The target was a chemotaxis signal transduction protein, of which the sequence below may be a single domain.

Target sequence: MPTSAAVQPPPWCLFRSDSRPFAVALEAVAEVVQADRLIRLAHCPPQILGLCTVRRDIVPVLSLNPGASGVEPETSVVVLVLRSDQGMWGIRIDREGTAVSDGVLNASAQGEPASGGAEVVGSVQRGDLAHAVINPDRTWRNVRALVEAWYQR

Starting minibinder sequence: MPEYDISLINSIKNNYFFIIIAKNALKTEEEREEFREHVIEVVKVKMAKLGSSPEEQEEEIEDVKEALEELFKEIEAEQ

Predicted starting complex, target first:
């Protein structure tokens, strides 16, 4: 069986979400969009900020730090849209958007879950900041489990 | 060839993440109706910003309505 930790090749897409620095493999990124507002759903776990339309798709938008984020209804939201083996989904990111890096993955933090279900597989340094590299497919599966558990409570 | 024909229907029918959320968040008829109205409003606003003709908007909205009805049938069958 393959190990659960996936090595993501460069280049990386760097971003911040709620001021925390993250990265994903650039190849996992479908696009970055600015949504005027999210479609709100009643009775959602805090990880789910809402839905946005991307071209002709509706994708769920997640927070990687649901306990700390303030969602301002009248402010546009920047969404990093990711591909996964089970559909597209998005992460709310900070307004500065994204950057690209060829940095080397440091896997010493592998396997430590971040708040909100993010599956951290290591870090990539850019300047003074270490960006937590997340595995998008594993993160999706972690979030699914959290959502399912939330609805079972 | 890039497919601008990928419709909201694909997301509703094939995006497992969206489907699991919808099954748990849209259990009553009132919740489903509110969601339908909200999605249609978002689509109308987005298409107007892109300069879509009224005919194109009407076609997309009808496709969205059909996809939502399929989703609601699936949710009801499982409850």
């Amino acid at each position: 069986m393959p190990t659960s930790a996936a090595v993501q090749p460069p280049p990386w897409c760097l971003f911040r979400s709620d001021s925390r620095p993250f990265a994903v493999a650039l190849e996992a990124v479908a696009e970055v969009v600015q949504a005027d507002r999210l479609i709100r759903l009643a009775h959602c776990p805090p990880q789910i900020l809402g839905l946005c339309t991307v071209r002709r798709d509706i994708v769920p938008v997640l927070s990687l730090n649901p306990g700390a984020s303030g969602v301002e209804p009248e402010t546009s939201v920047v969404v990093l849209v990711l591909r996964s083996d089970q559909g597209m989904w998005g992460i709310r990111i900070d307004r500065e958007g994204t950057a690209v890096s060829d940095g080397v993955l440091n896997a010493s933090a592998q396997g430590e879950p971040a708040s909100g279900g993010a599956e951290v597989v290591g870090s990539v340094q850019r300047g003074d900041l270490a960006h937590a590299v997340i595995n998008p497919d594993r993160t999706w599966r972690n979030v699914r489990a959290l959502v399912e558990a939330w609805y079972q409570r | 060839m890039p497919e601008y024909d990928i419709s909201l229907i694909n997301s509703i029918k094939n995006n497992y993440f969206f489907i699991i959320i919808a099954k748990n968040a849209l259990k009553t008829e009132e919740e489903r109706e509110e969601f339908r109205e909200h999605v249609i409003e978002v689509v109308k606003v987005k298409m107007a910003k892109l300069g879509s003709s009224p005919e194109e908007q009407e076609e997309e909205i009808e496709d969205v309505k059909e996809a939502l009805e399929e989703l609601f049938k699936e949710i009801e069958a499982e409850q």

All structures described here were modeled, so every effect on binding should be read as a prediction rather than a measurement.

## Variant 1: N15F

N15F, in the loop between the binder's first and second helices, was predicted to impair binding. It replaced a small polar amide with a bulky aromatic ring. Neither the starting design nor the variant could be placed reliably on the target, so the loss could not be traced to a contact. The mutation was not kept.

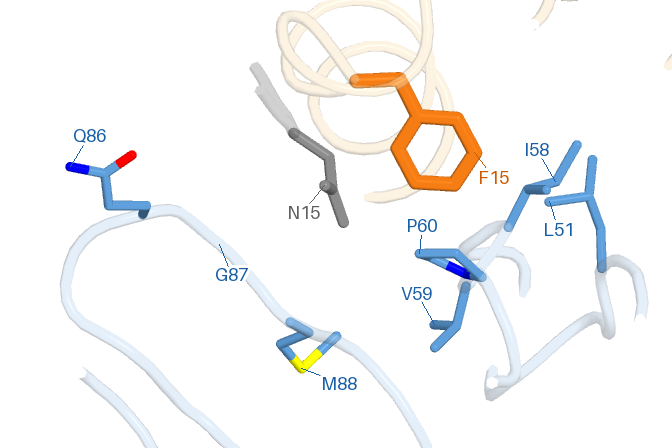
Close-up of N15F with target residues including Ile58, Pro60, Gly87 and Met88, showing the old side chain in gray, the new one in orange and the target's residues in blue. Throughout, dashed lines are the polar contacts of just the one model drawn; the text counts only contacts that most of the models share.

## Variant 2: L8V

Shortening a hydrophobic side chain in binder helix 1 with L8V left predicted binding essentially unchanged. Val8 rested against target Ile58, a reasonable pairing of aliphatic groups, but Leu8 had no dependable bound position for comparison. The contact brought no evident advantage, and the starting sequence remained the best design so far.

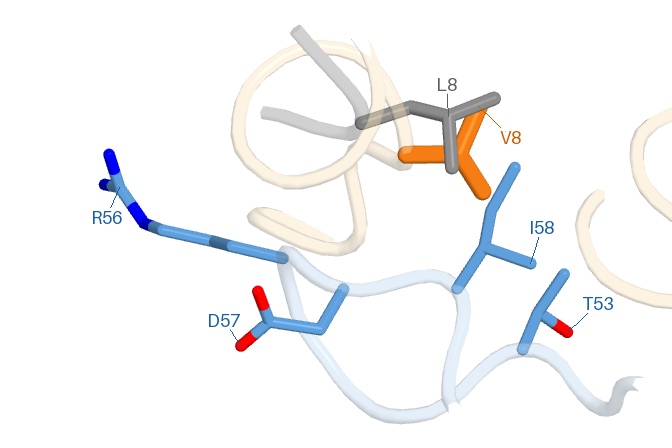
Close-up of L8V with target Thr53, Arg56, Asp57 and Ile58.

## Variant 3: K49Y

The K49Y variant ranked about level with the starting design. The mutation exchanged a flexible, positively charged side chain in binder helix 3 for a neutral aromatic one. The binding mode was uncertain with either residue, leaving no contacts to interpret, and Lys49 was retained.

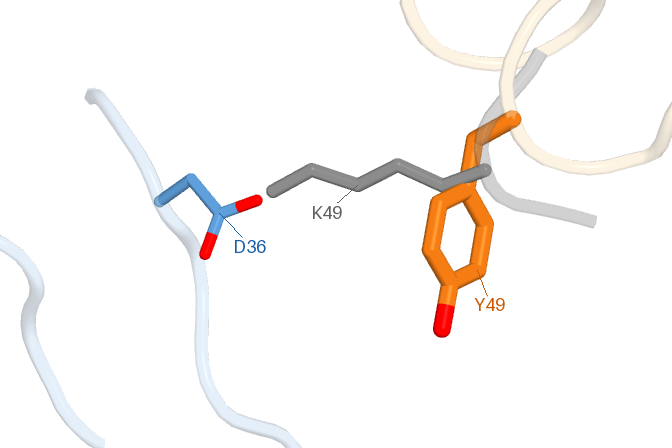
Close-up of K49Y with target Asp36.

## Variant 4: F35H

F35H, also in binder helix 3, gave a predicted loss and was discarded. Histidine is smaller and more polar than phenylalanine, so it may have weakened hydrophobic packing within the binder or against the target. Without a trustworthy complex for either sequence, these possibilities could not be separated.

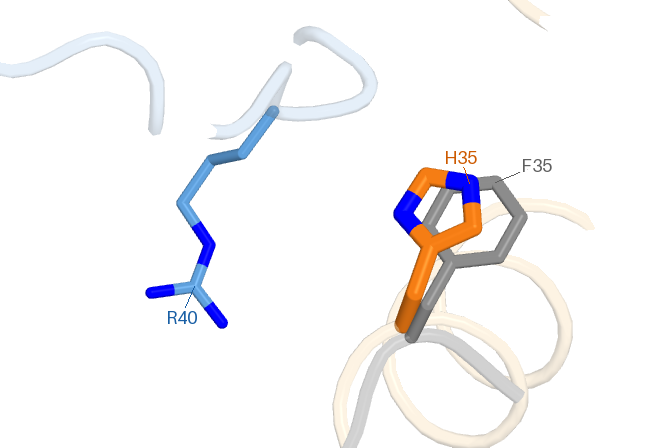
Close-up of F35H with target Arg40, with the old binder superimposed on the new pose.

## Variant 5: S11A

With S11A in binder helix 1, no appreciable change in binding was predicted. Alanine removes the serine hydroxyl and generally suits a helix, but adds no bulk. The binder's position on the target stayed unresolved, and the mutation was not carried forward.

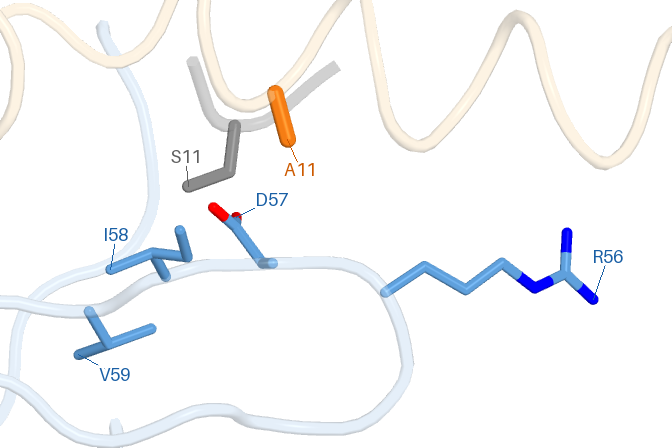
Close-up of S11A with target Arg56, Asp57, Ile58 and Val59.

## Variant 6: F35S and H38F

Together, F35S and H38F ranked lower than the starting design. The pair removed a phenyl ring from position 35 of binder helix 3 and introduced one about a turn later. No reliable complex emerged, and neither mutation could be blamed individually, although the result was consistent with F35H in suggesting that a polar residue suited position 35 poorly. Both were dropped.

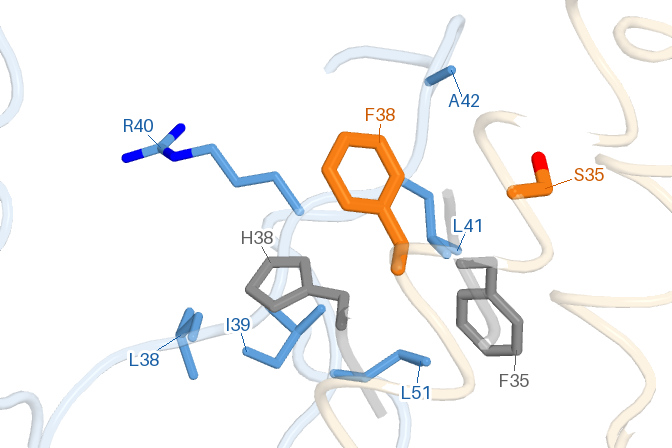
Close-up of F35S and H38F with target residues including Ile39, Arg40, Leu41 and Leu51.

## Variant 7: N15V

A predicted loss followed N15V in the binder loop, and Asn15 stayed. The placement of the binder again remained too uncertain to explain the result. Because both a large and a small hydrophobic replacement had fared worse, the polarity or backbone preferences of asparagine may have mattered more than its size.

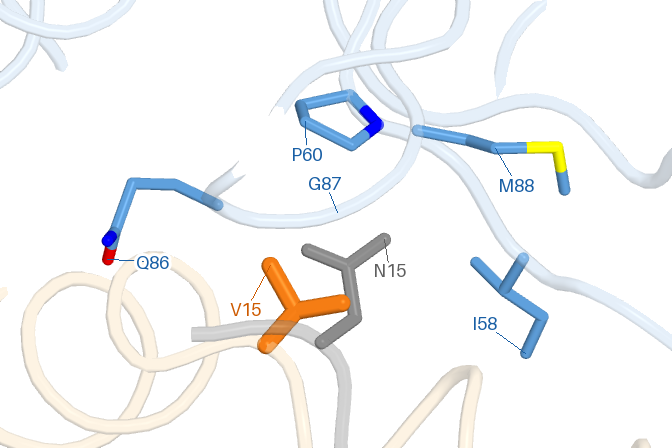
Close-up of N15V with target Ile58, Pro60, Gln86, Gly87 and Met88.

## Variant 8: N15K and F18Y

The combination of N15K and F18Y was predicted to impair binding. It put a long, charged side chain in the binder loop and added a hydroxyl to an aromatic ring in binder helix 2. There was no credible binding mode to inspect, and the effects of the two mutations could not be disentangled. The starting sequence was still the best design so far.

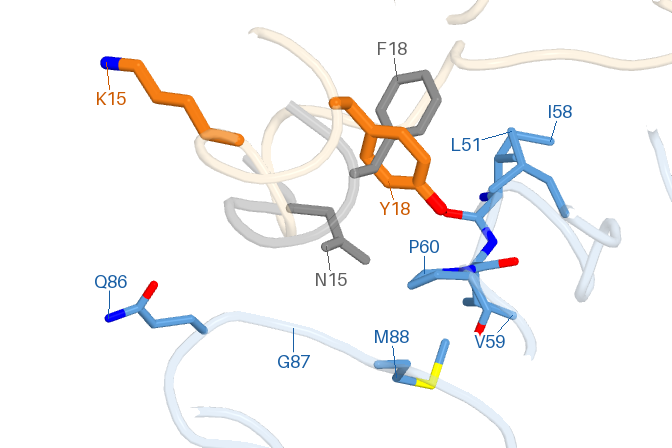
Close-up of N15K and F18Y with target residues including Leu51, Ile58, Pro60, Gly87 and Met88.

## Variant 9: H38N and V42A

H38N and V42A, about a turn apart in binder helix 3, produced a predicted gain. Unlike the starting design, this variant adopted a defined position on the target. Binder Ala42 lay against Ile39 in a target loop, while Asn38 grazed target Arg37, Ile39 and Arg40.

Both new side chains were smaller than those they replaced, which may have let the helix settle against this loop. Neither was tested alone, so the gain belonged to the pair. Both were carried forward in the new best design so far.

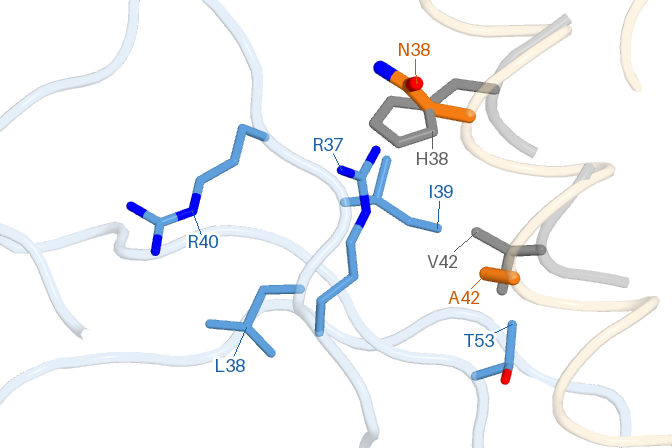
Close-up of H38N and V42A with target Arg37, Leu38, Ile39, Arg40 and Thr53.

## Variant 10: F17L

F17L, in binder helix 2, ranked far higher than the best design so far. Phe17 had contacted target Pro60 and Leu62, together with the helical residues Trp140, Val143, Arg144 and Val147. Of these, Leu17 retained only Pro60 and Val147. Elsewhere, binder Ile12 gained contact with target Ile58, and binder Phe18 with target Pro60.

The rigid phenyl ring may have held neighboring residues away from the target, whereas leucine kept the site hydrophobic and let them approach. A residue that touched less of the target could thus give a better overall fit. F17L was adopted.

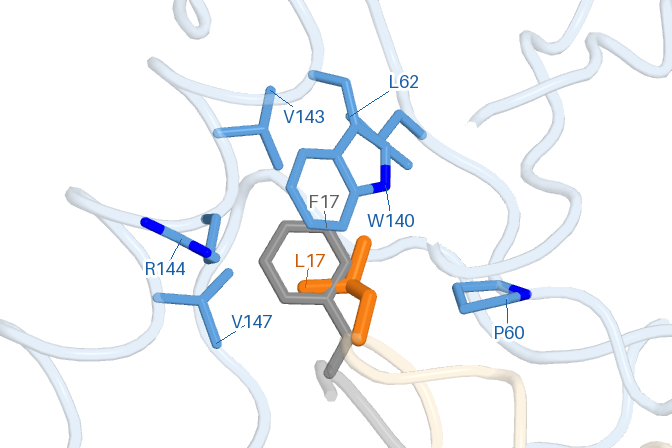
Close-up of F17L with target Pro60, Leu62, Trp140, Val143, Arg144 and Val147.

## Variant 11: F18Y

Introduced on its own in binder helix 2, F18Y caused a large predicted loss. Phe18 had occupied a hydrophobic patch formed by the target strand residues Leu51, Ile58 and Pro60. Tyr18 still met Leu51 and Pro60, but exchanged the packing against Ile58 for a hydrogen bond to that residue's backbone.

Binder Tyr16 lost its backbone hydrogen bond with target Gln86 and its contact with Trp140, and binder Ser11 no longer rested on target Asp57. New contacts from binder Leu17, Ile20 and Ile21 to target Trp140, Tyr151 and Cys44, respectively, did not compensate. Accommodating the hydroxyl in a largely nonpolar site probably shifted the binder. Phe18 was retained.

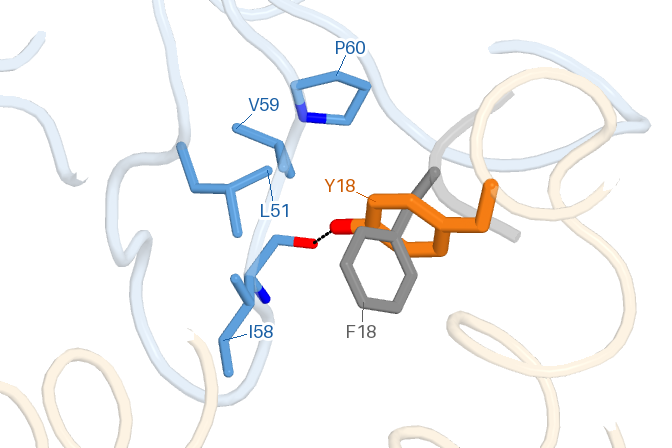
Close-up of F18Y with target Leu51, Ile58, Val59 and Pro60.

## Variant 12: I20V

The conservative mutation I20V in binder helix 2 ranked lower and was not kept. Ile20 had made only glancing contact with target Val147 and Tyr151, and Val20 was similarly peripheral, brushing these residues and Glu148. Binder Leu17 gained contact with target Trp140, but binder Phe18 lost contact with target Pro60. The local contacts explained little, although the shorter side chain may have allowed a small shift that loosened the packing around Phe18.

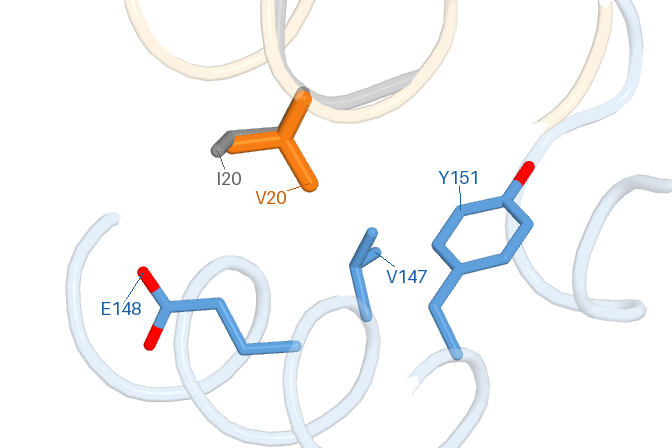
Close-up of I20V with target Val147, Glu148 and Tyr151.

## Variant 13: I21D

I21D, in binder helix 2, was predicted to impair binding severely. Ile21 had nestled against target Ile48 and Pro60, whereas Asp21 left both and only skimmed target Tyr151. Binder Asn15 lost its interactions with target Gly87 and Met88, and the backbone hydrogen bond between binder Tyr16 and target Gln86 disappeared.

Binder Ala25 instead formed a backbone hydrogen bond with target His43, while binder Lys27 and Glu31 met target His43 and Ala42, respectively. Burying a carboxylate against nonpolar side chains is costly, and the binder appeared to have moved into a poorer arrangement that avoided it. The mutation was rejected.

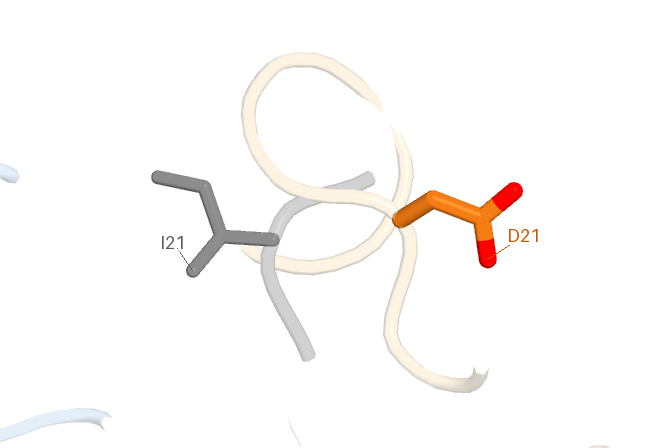
Close-up of I21D with the old binder superimposed on the new pose and no target residue near enough to be drawn.

## Variant 14: N15R

Placing arginine in the binder loop with N15R led to a large predicted loss. Asn15 had lain against Gly87 in a target loop and hydrogen-bonded to the backbone of Met88, whereas Arg15 made no persistent contact with the target. Binder Ser11 and Ile12 also lost their packing against target Asp57 and Ile58, although binder Leu17 reached target Trp140.

The site seemed to require a short polar side chain able to pair with nearby backbone. This reading fitted the earlier results, since phenylalanine and valine lack such a polar group and lysine, like arginine, is long and charged, though lysine was tested only alongside F18Y. Asn15 was kept.

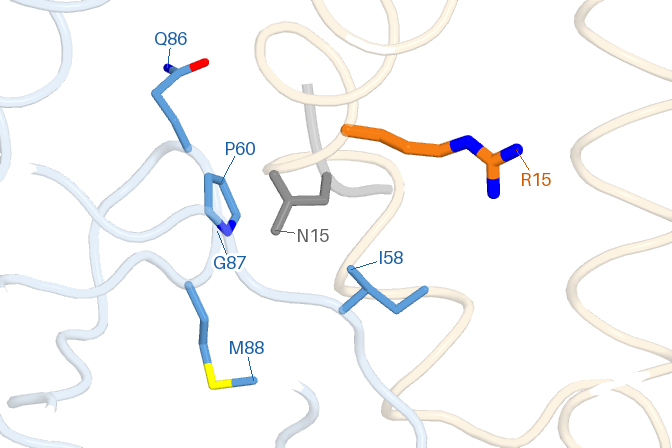
Close-up of N15R with target Ile58, Pro60, Gln86, Gly87 and Met88.

## Variant 15: S11I

S11I, in binder helix 1, was predicted to improve binding substantially. Ser11 had touched and hydrogen-bonded to target Asp57. Ile11 gave up that bond but lay across both Arg56 and Asp57, and binder Asn15 now hydrogen-bonded to Asp57. Binder Leu17 traded its contact with target Val147 for Trp140 and Arg144.

Charged residues also present nonpolar carbon surface, which isoleucine probably covered better than serine while Asn15 supplied the polar partner. The neutral result of S11A was compatible with added bulk being the useful feature, although it came from a design without a settled binding mode. S11I was incorporated into the best design so far.

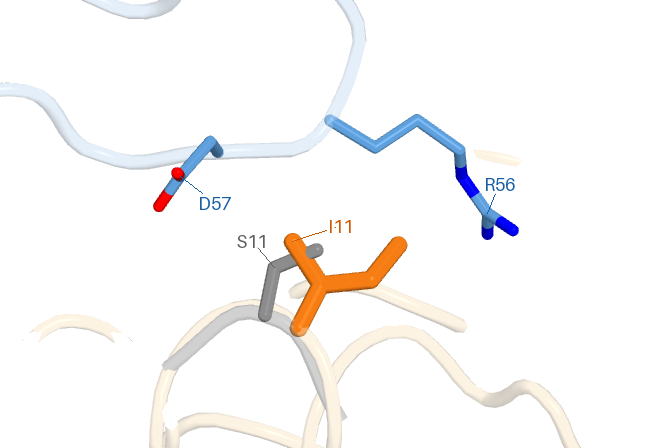
Close-up of S11I with target Arg56 and Asp57.

## Variant 16: Y16P

The Y16P variant, altered at the start of binder helix 2, ranked far lower than the best design so far. Tyr16 had formed a backbone-to-backbone hydrogen bond with target Gln86, rested against Gln86, Trp140 and Arg144, and hydrogen-bonded to Glu148. Pro16 kept only the packing against Gln86. Binder Asn15 also lost its bond to target Asp57 and its contact with Gly87, and binder Leu17 parted from target Arg144.

Proline has neither a backbone NH nor the reach and hydroxyl of tyrosine, so it probably undermined backbone and side-chain interactions at once. Added contacts of binder Ile20 with target Arg144 and binder Ala42 with target Ile39 did not offset this, and Tyr16 was retained.

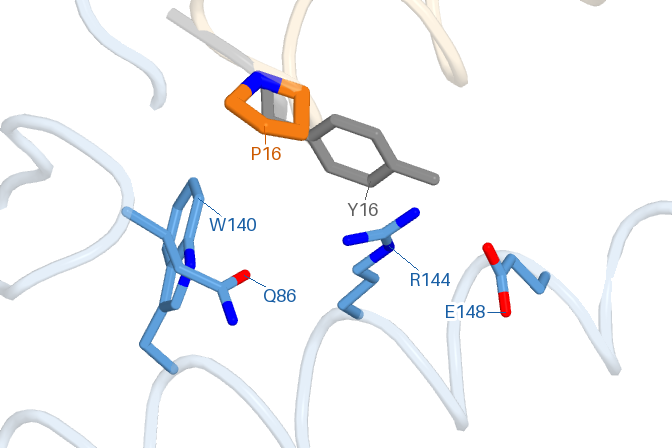
Close-up of Y16P with target Gln86, Trp140, Arg144 and Glu148.

## Final design

The best design overall was variant 15, which carried S11I, F17L, H38N and V42A. It ranked far higher than the starting design, and its interface was predicted with confidence.

Final minibinder sequence: MPEYDISLINIIKNNYLFIIIAKNALKTEEEREEFRENVIEAVKVKMAKLGSSPEEQEEEIEDVKEALEELFKEIEAEQ

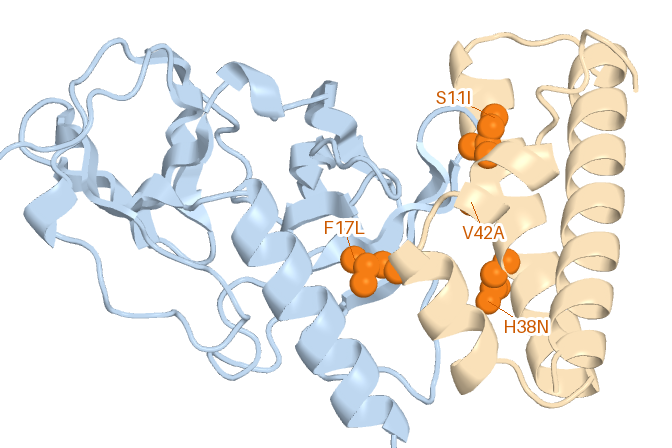
The whole final complex, with the target in pale blue, the binder in pale orange and the side chains that differ from the starting design as orange spheres.

## What the predictions favored

The predictions favored a closely fitted hydrophobic core on binder helix 2. Leu17 met target Pro60, Trp140 and Arg144, Phe18 covered Leu51, Ile58 and Pro60, and Ile21 contacted Ile48 and Pro60. Beside this core, a short amide at binder position 15 bonded to target Asp57 and the Met88 backbone, while tyrosine at position 16 linked the Gln86 backbone to Glu148. Isoleucine was preferred at position 11, over target Arg56 and Asp57, and at position 20, beside target Tyr151.

On binder helix 3, the smaller Asn38 and Ala42 were favored as a pair near target Ile39, and Phe35 lay against target Ile39, Leu41, Leu51 and Ile58. The final model also contained hydrogen bonds from binder Lys46 to target Thr53, and salt bridges from binder Lys49 to target Asp36 and from binder Glu60 and Asp63 to target Arg56. Their importance was not established, and K49Y had been neutral in the starting design.

The changes to avoid were phenylalanine at binder position 17, a hydroxyl on the ring at 18, a shorter side chain at 20, a negative charge at 21, proline at 16, hydrophobic or long basic residues at 15 and, more tentatively, polar residues at 35. Overall, the models favored nonpolar side chains sized to fit around target Ile58 and Pro60 without disturbing the neighboring hydrogen bonds to the target's Gln86 to Met88 loop.